Designing a minibinder against a Clostridium botulinum phage protein

Target, a C. botulinum phage protein or one domain of it: MSMNADFQVILKKENDKGEIIDKPLTIVCQSKNPARMVDFHCECIGKNGQMLVGTFVEKAVEENLIVSPKNLIEQINESENVIELYAEIMKEVAEFSDNPKRYRLAKETSKLKDKEQSNK

Starting binder, 71 residues: SLNLREFVERFMRLPRGERAAYAREYMARLREAYRAFPSLSLEANARFVRFLYNNFVGGDAFEPAFRDLFQ

Predicted complex (target, then binder):
Amino acid sequence: MSMNADFQVILKKENDKGEIIDKPLTIVCQSKNPARMVDFHCECIGKNGQMLVGTFVEKAVEENLIVSPKNLIEQINESENVIELYAEIMKEVAEFSDNPKRYRLAKETSKLKDKEQSNK
Amino acid sequence: SLNLREFVERFMRLPRGERAAYAREYMARLREAYRAFPSLSLEANARFVRFLYNNFVGGDAFEPAFRDLFQ
């Protein structure tokens, strides 16, 4: 059975005045069964035998490992921090896919801590 | 060699009792390479090996080796 999680990244965008502004973006991913995830990872290995981070993120969108936003690749490539975004998204999706339940628990714990700080 | 395709192919063909040692040998080589020259590709390799270990060897015995990569 699949489960979902979300996380936020910050796009760095240049406005009309030439200023760099932060734009938060929420990314939603869903779990896949372990056998599919083995095949998915293998499809991302380059001809020199290394995992290709850009390919990983692009294929994750194509195959609904990342389910939202559908135009994620376009938004990443329009930003000023493309490489950092690919790295961060790869890390988060890989952590979720490795242990979806632990990832969701860690996110829930973090949200509770943020609420407690806000109420003080 | 740190070729991930070669690693996966051999890992999956090895007898089950030999997979754990082979994965730890790969991680030791990867740790040396990562400490010498950290890269996103090496991090991604490590995460896939951890995934394979957890799903085809099992247990939490690999987690300390994975965490030690980043120290």

The site includes two helical stretches of the target, one around P34 to C42 and another bearing A94 and the acidic E95 and D98, plus a loop from I45 to M51. The binder lays helix 3 across this surface, while L4 and R5 in its helix 1 meet the loop. All structures and binding effects here are computed predictions, not measurements.

Each design modifies the incumbent, the best design so far, and its substitutions carry forward only if it takes that place. Substitutions are always in the binder.

R47, in helix 3, rests against target A94 and forms a salt bridge with E95. Assuming the R47E variant were built, would it beat the incumbent at binding the target?

Prediction: Probably not; it would fall far short. No reliable binding pose emerges, perhaps because glutamate gives up the salt bridge and brings negative charge to an acidic patch.

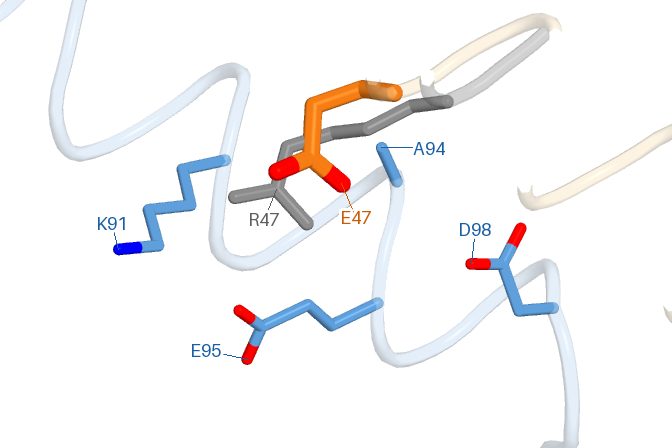
R47E near target K91, A94, E95 and D98, with the old side chain gray, the new one orange and target residues blue. Dashes in these pictures mark polar contacts in a single prediction; the text goes by what most predictions agree on, which may be fewer bonds.

Loop residue N3 grazes target N48 and G49. Is N3Q a gain or a loss for binding?

Prediction: Seemingly a large loss. The binder's placement becomes uncertain, which such faint contacts do not explain.

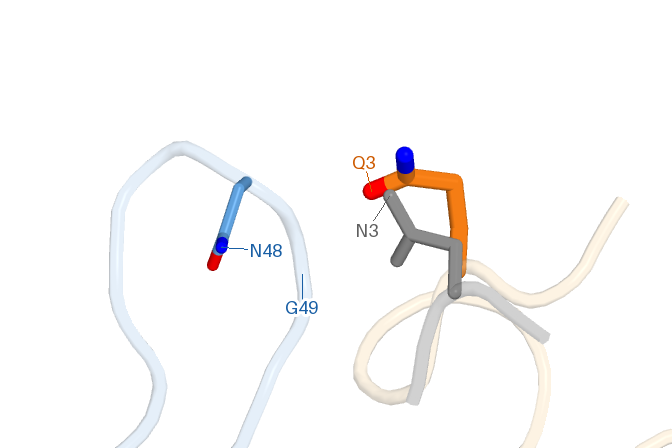
N3Q beside target N48 and G49.

In helix 3, F48 nestles among target V38, H41, C42 and M51, while R50 forms salt bridges with target E95 and D98. After F48H/R50K, how well does this binder bind?

Prediction: Probably far less well than before. No dependable complex appears. Histidine may be too polar for the largely hydrophobic pocket, and lysine may span two acids less readily, but the effects cannot be separated.

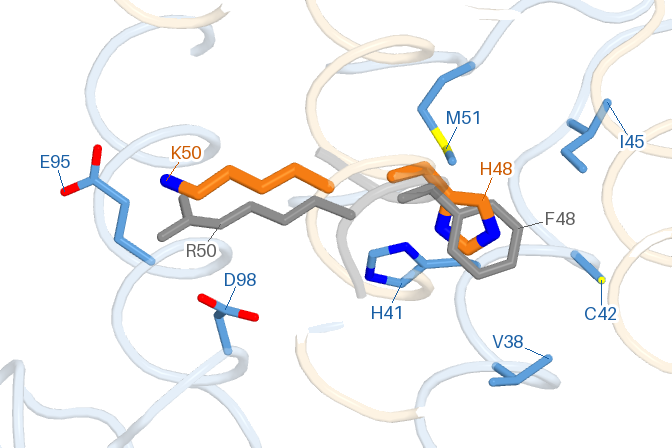
F48H/R50K with target V38, H41, C42, M51, E95 and D98.

If we introduced R47A, shortening the side chain that meets target A94 and E95, should we expect the binder to improve?

Prediction: No, expect a steep decline. There is no convincing pose; a methyl group presumably replaces neither arginine's packing nor its salt bridge.

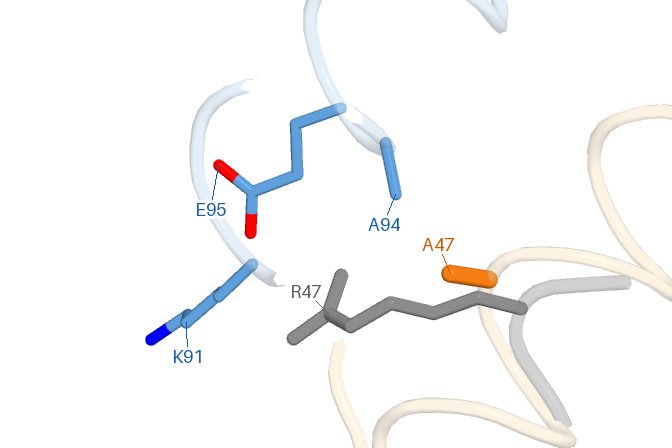
R47A facing target K91, A94 and E95.

E63, in helix 4, has no lasting contact with the target. Is binding impaired by E63Y?

Prediction: Yes, impaired. Tyrosine only brushes target E95, D98 and R102, contacts too light to explain the decline.

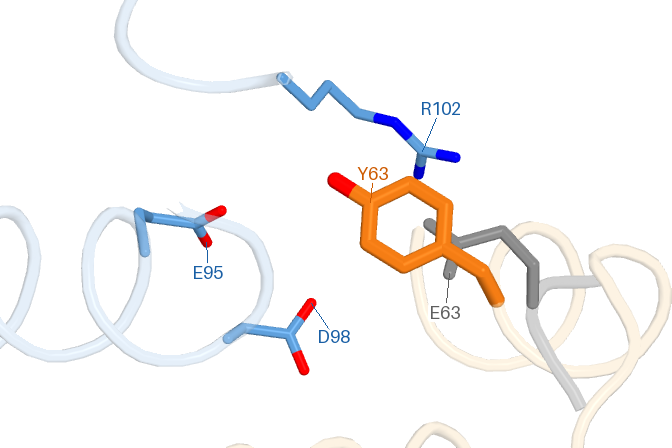
E63Y near target E95, D98 and R102.

Y22, in helix 2, lies away from the interface. Assuming Y22L were built, would it beat the incumbent?

Prediction: Most likely, yes. Leucine makes no consistent target contact either, so the benefit may be indirect, perhaps through the binder's own packing. Y22L is carried forward.

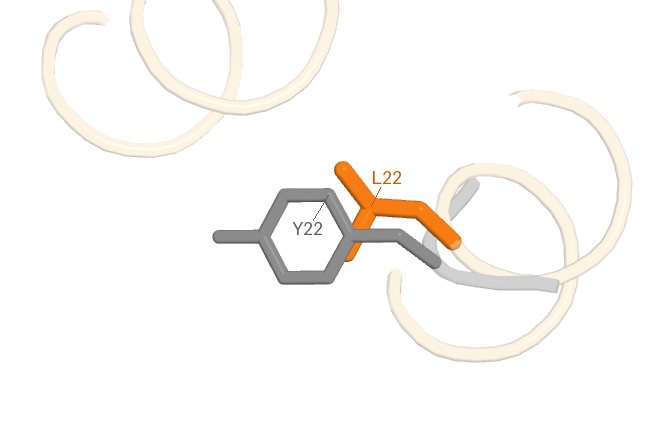
Y22L, with no target residue close enough to be drawn.

N54, in helix 3, hydrogen-bonds to target D98. Would you call N54R a gain or a loss?

Prediction: Seemingly a loss. Arginine makes a salt bridge with target D98, hydrogen-bonds to its backbone and lies against N99. However, binder A44, R47 and F51 lose their packing with target M90, A94 and S97, respectively, which may outweigh the local gains.

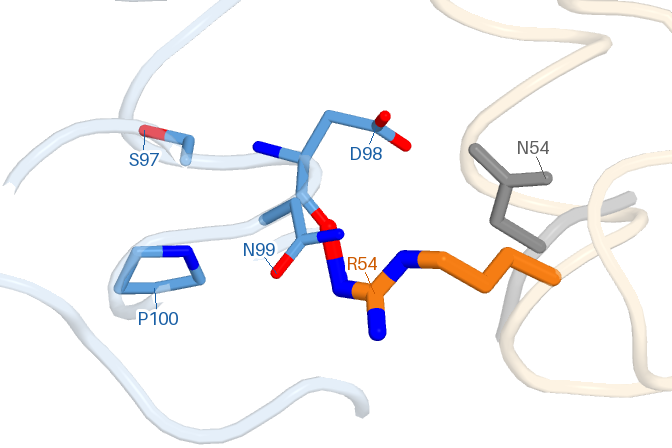
N54R beside target S97, D98, N99 and P100.

F48 occupies the pocket formed by target V38, H41, C42 and M51. After F48K, how well does the binder bind?

Prediction: Probably much less well. It finds no settled position, plausibly because burying a charge among mostly nonpolar side chains is costly.

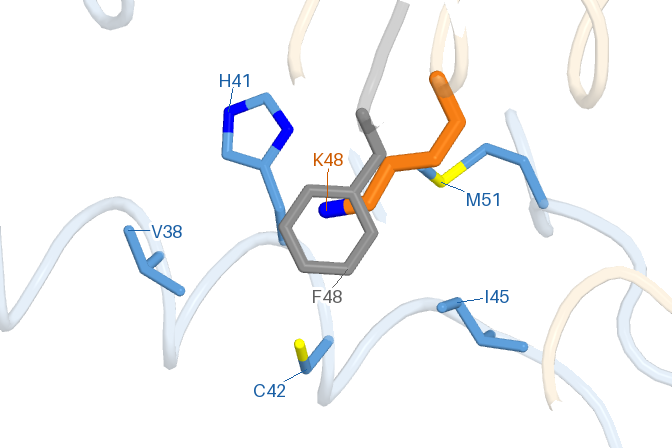
F48K among target V38, H41, C42, I45 and M51.

L52, in helix 3, only just reaches target V38. If we introduced L52A, should we expect improvement?

Prediction: No, expect a large decline. Alanine has no stable target contact, and binder F48 parts from target C42, although binder V8 now meets C42 and binder F51 and N54 pack against target D98. Leucine may brace the neighboring interface residues.

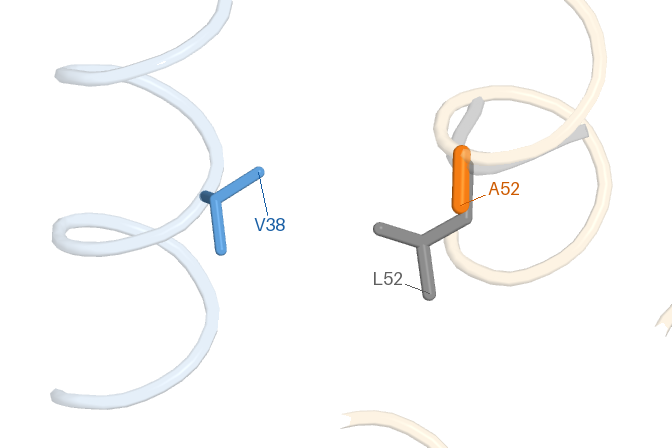
L52A near target V38.

Is binding impaired by N3L, at the loop position that skims target N48 and G49?

Prediction: Yes, severely. As with glutamine, no trustworthy pose emerges. Asparagine often caps the start of a helix and might do so for helix 1, but the contacts do not establish this.

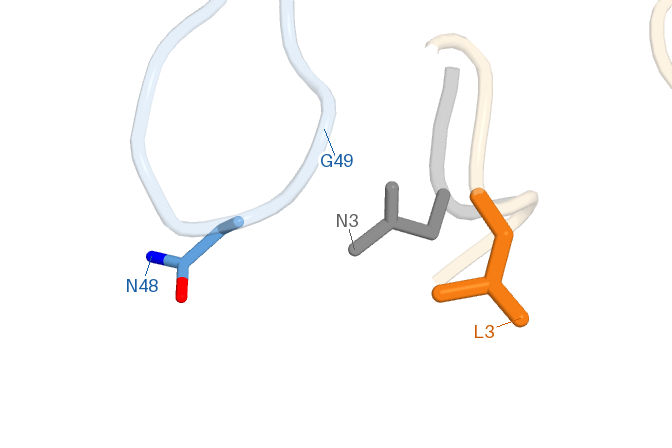
N3L beside target N48 and G49.

F51, in helix 3, presses against target P34, M37 and S97. Were F51I built, would it outdo the incumbent?

Prediction: Probably not; it would trail badly. Isoleucine meets target H41 and D98 instead. Binder L52 gains packing with target V38, but binder R47 loses its salt bridge to E95, and binder N55 leaves P34. The branched side chain may seat the helix differently from a flat ring.

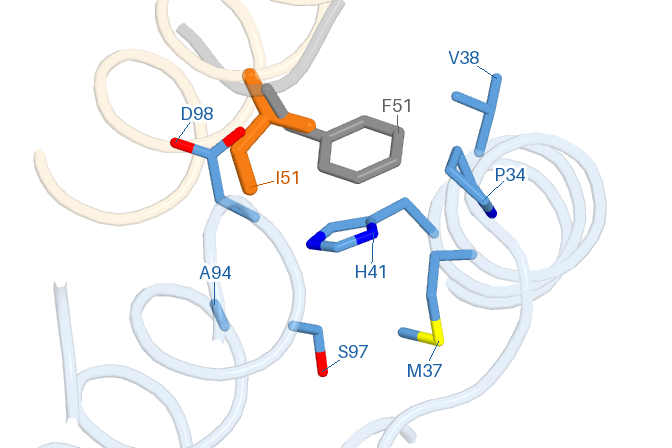
F51I with target P34, M37, H41, S97 and D98.

In helix 3, N54 hydrogen-bonds to target D98 and N55 touches target P34. Is N54R/N55H a gain or a loss?

Prediction: Seemingly a gain. R54 packs against target D98 and N99 and forms a salt bridge with D98, despite the positive target R102 nearby. H55 retains the P34 contact and hydrogen-bonds to the D98 backbone, while binder F51 also reaches D98. Since N54R alone is unfavorable, histidine appears to make the difference, though it is untested without R54. Both substitutions join Y22L in the incumbent.

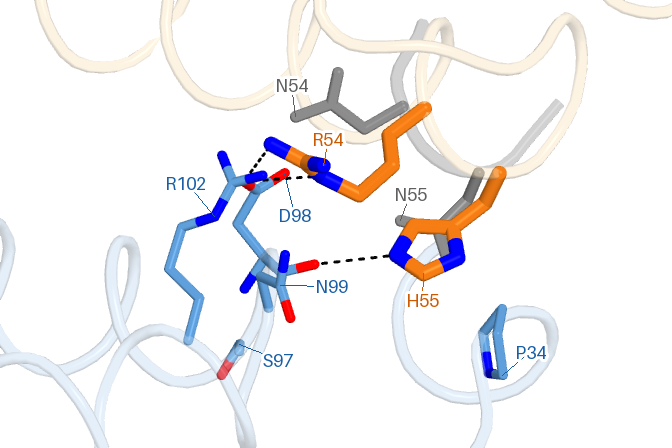
N54R/N55H with target P34, D98, N99 and R102.

E43, in helix 3, lightly touches target K91. After E43V, how well does the binder bind?

Prediction: Probably about as well as before, so the incumbent stays. Valine makes no persistent target contact. Binder L52 gains packing with target V38 while binder R47 loses it with A94, changes that may offset each other.

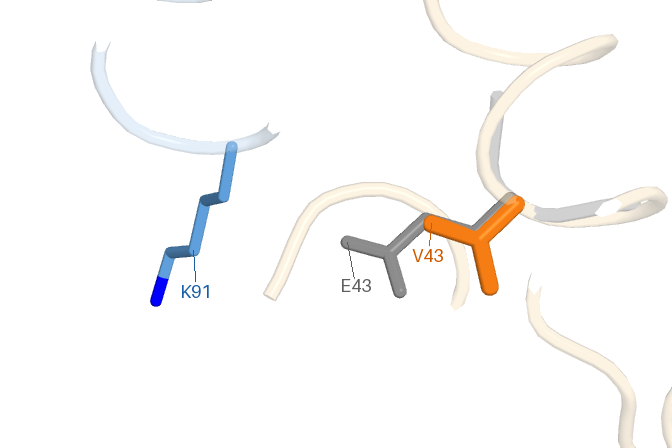
E43V near target K91.

N3 grazes target N48 and G49, and L40 in helix 3 sits against target A87. If we introduced N3Q/L40H, should we expect improvement?

Prediction: No, expect a decline. Both new residues keep those contacts, but binder L4 loses packing with target M51, as does binder R47 with A94. The earlier N3Q result makes glutamine a suspect, though neither substitution is isolated in this incumbent.

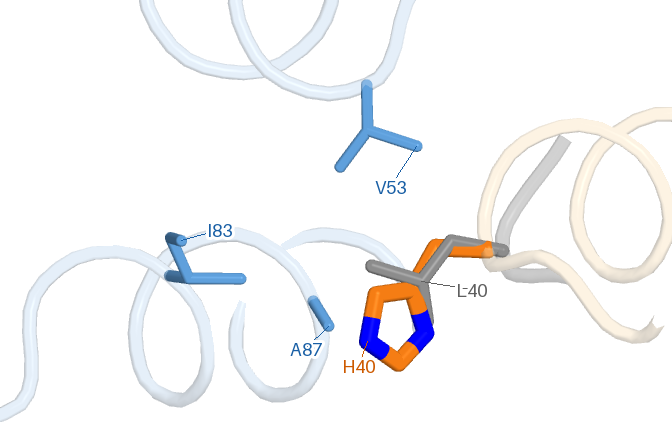
L40H with target V53, I83 and A87.

L4, in helix 1, tucks against target I45 and M51 and shares a backbone hydrogen bond with G49. Is binding impaired by L4F?

Prediction: Yes, greatly. The binder no longer docks reliably, perhaps because the ring is too bulky to fit where the backbones meet.

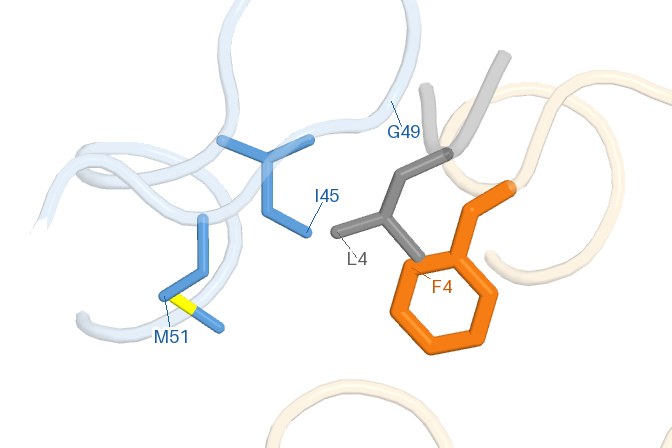
L4F beside target I45, G49 and M51.

R47 now lies along target K91, A94 and E95, pairing with E95 but close to the positive charge of K91. Would R47Q, if built, beat the incumbent?

Prediction: Probably not; it would fall far behind. Glutamine keeps only the A94 contact, and binder R50 loses its salt bridges to target E95 and D98. The shorter side chain may cover too little surface to steady this stretch of helix.

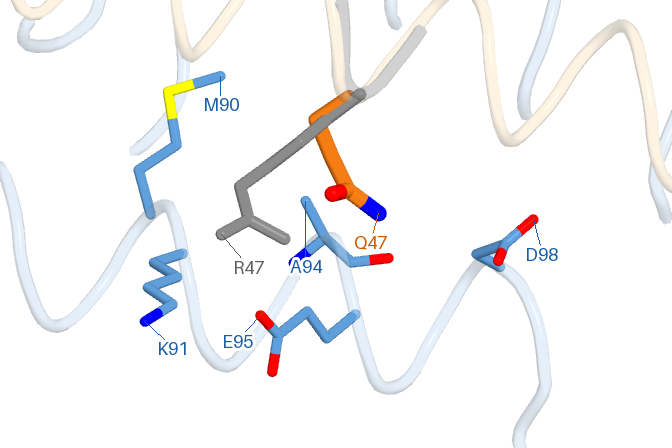
R47Q facing target K91, A94, E95 and D98.

The ring of F48 sits among target V38, H41, C42 and M51. Is F48Y a gain or a loss for binding?

Prediction: Seemingly a heavy loss. No well-defined complex forms. The pocket may have neither room nor a hydrogen-bonding partner for the added hydroxyl, in keeping with the poor showing of the designs carrying lysine or histidine here.

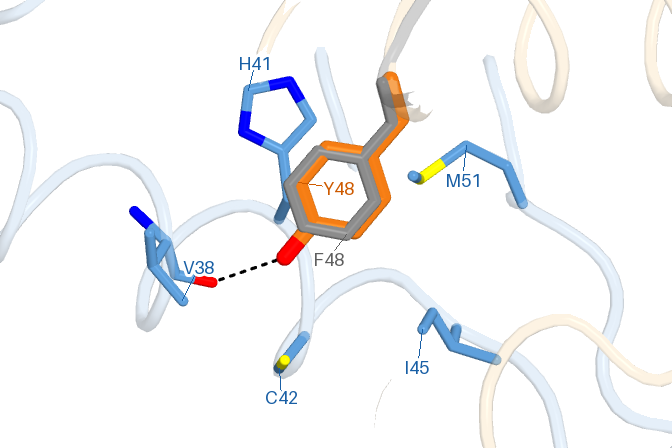
F48Y among target V38, H41, C42, I45 and M51.

E43 skims target K91, while F51 contacts target P34, M37, S97 and D98. After E43Q/F51R, how well does the binder bind?

Prediction: Probably far less well than before. No credible pose remains. Position 43 tolerates valine, so the loss of the ring at 51 is the likelier cause, although the pair cannot prove it.

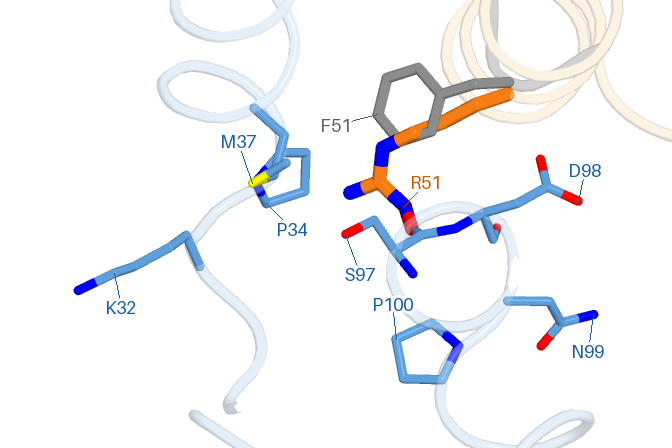
F51R with target K32, P34, M37, S97 and D98.

R47 spans target K91, A94 and E95, with a salt bridge to the last. If we introduced R47Y, should we expect the binder to improve?

Prediction: Yes, expect a large improvement. Tyrosine packs against all three without the salt bridge. Binder E43 gains a salt bridge with K91, and binder R50 gains packing with target D98. The neutral ring plausibly removes repulsion from K91 while providing coverage that glutamate, alanine and glutamine cannot. R47Y is kept.

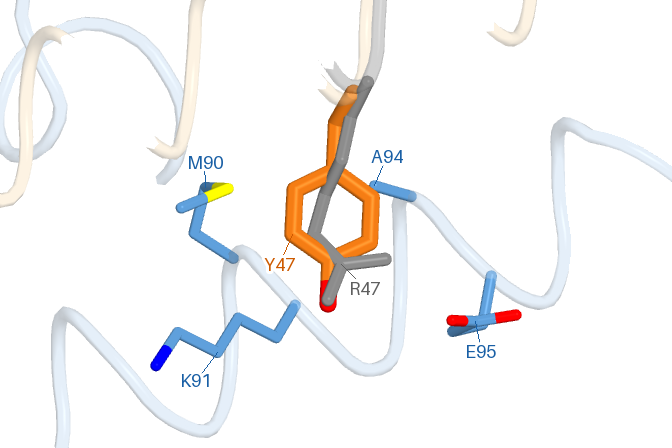
R47Y facing target M90, K91, A94 and E95.

The best design overall carries Y22L/R47Y/N54R/N55H and is predicted to bind far better than the starting binder.

Final binder: SLNLREFVERFMRLPRGERAALAREYMARLREAYRAFPSLSLEANAYFVRFLYRHFVGGDAFEPAFRDLFQ

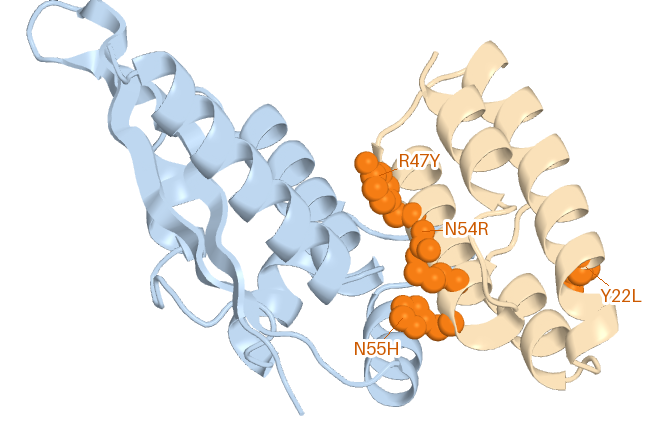
The whole final complex, with the target pale blue, the binder pale orange and the side chains that differ from the start shown as orange spheres.

Against this target, the predictions favor a binder whose helix 3 presents three aromatic rings: phenylalanine at 48 in the pocket of target V38, H41, C42 and M51, phenylalanine at 51 against target P34 and M37, and tyrosine at 47 along target K91, A94 and E95. Complementary polar residues flank them. Binder R50 pairs with target E95 and D98, and R54 also pairs with D98 but is favored only together with H55. Binder E43 pairs with target K91 once Y47 is present. At the target's loop, the predictions favor keeping binder N3 and L4, and they prefer leucine at 22 and 52, apparently for indirect reasons.

They disfavor more polar side chains at 48, even tyrosine, along with loss of the ring at 51, short or acidic residues at 47, extra bulk at 4, alanine at 52 and tyrosine at 63. A salt bridge alone does not guarantee better predicted binding here; the packing along helix 3 seems to matter at least as much.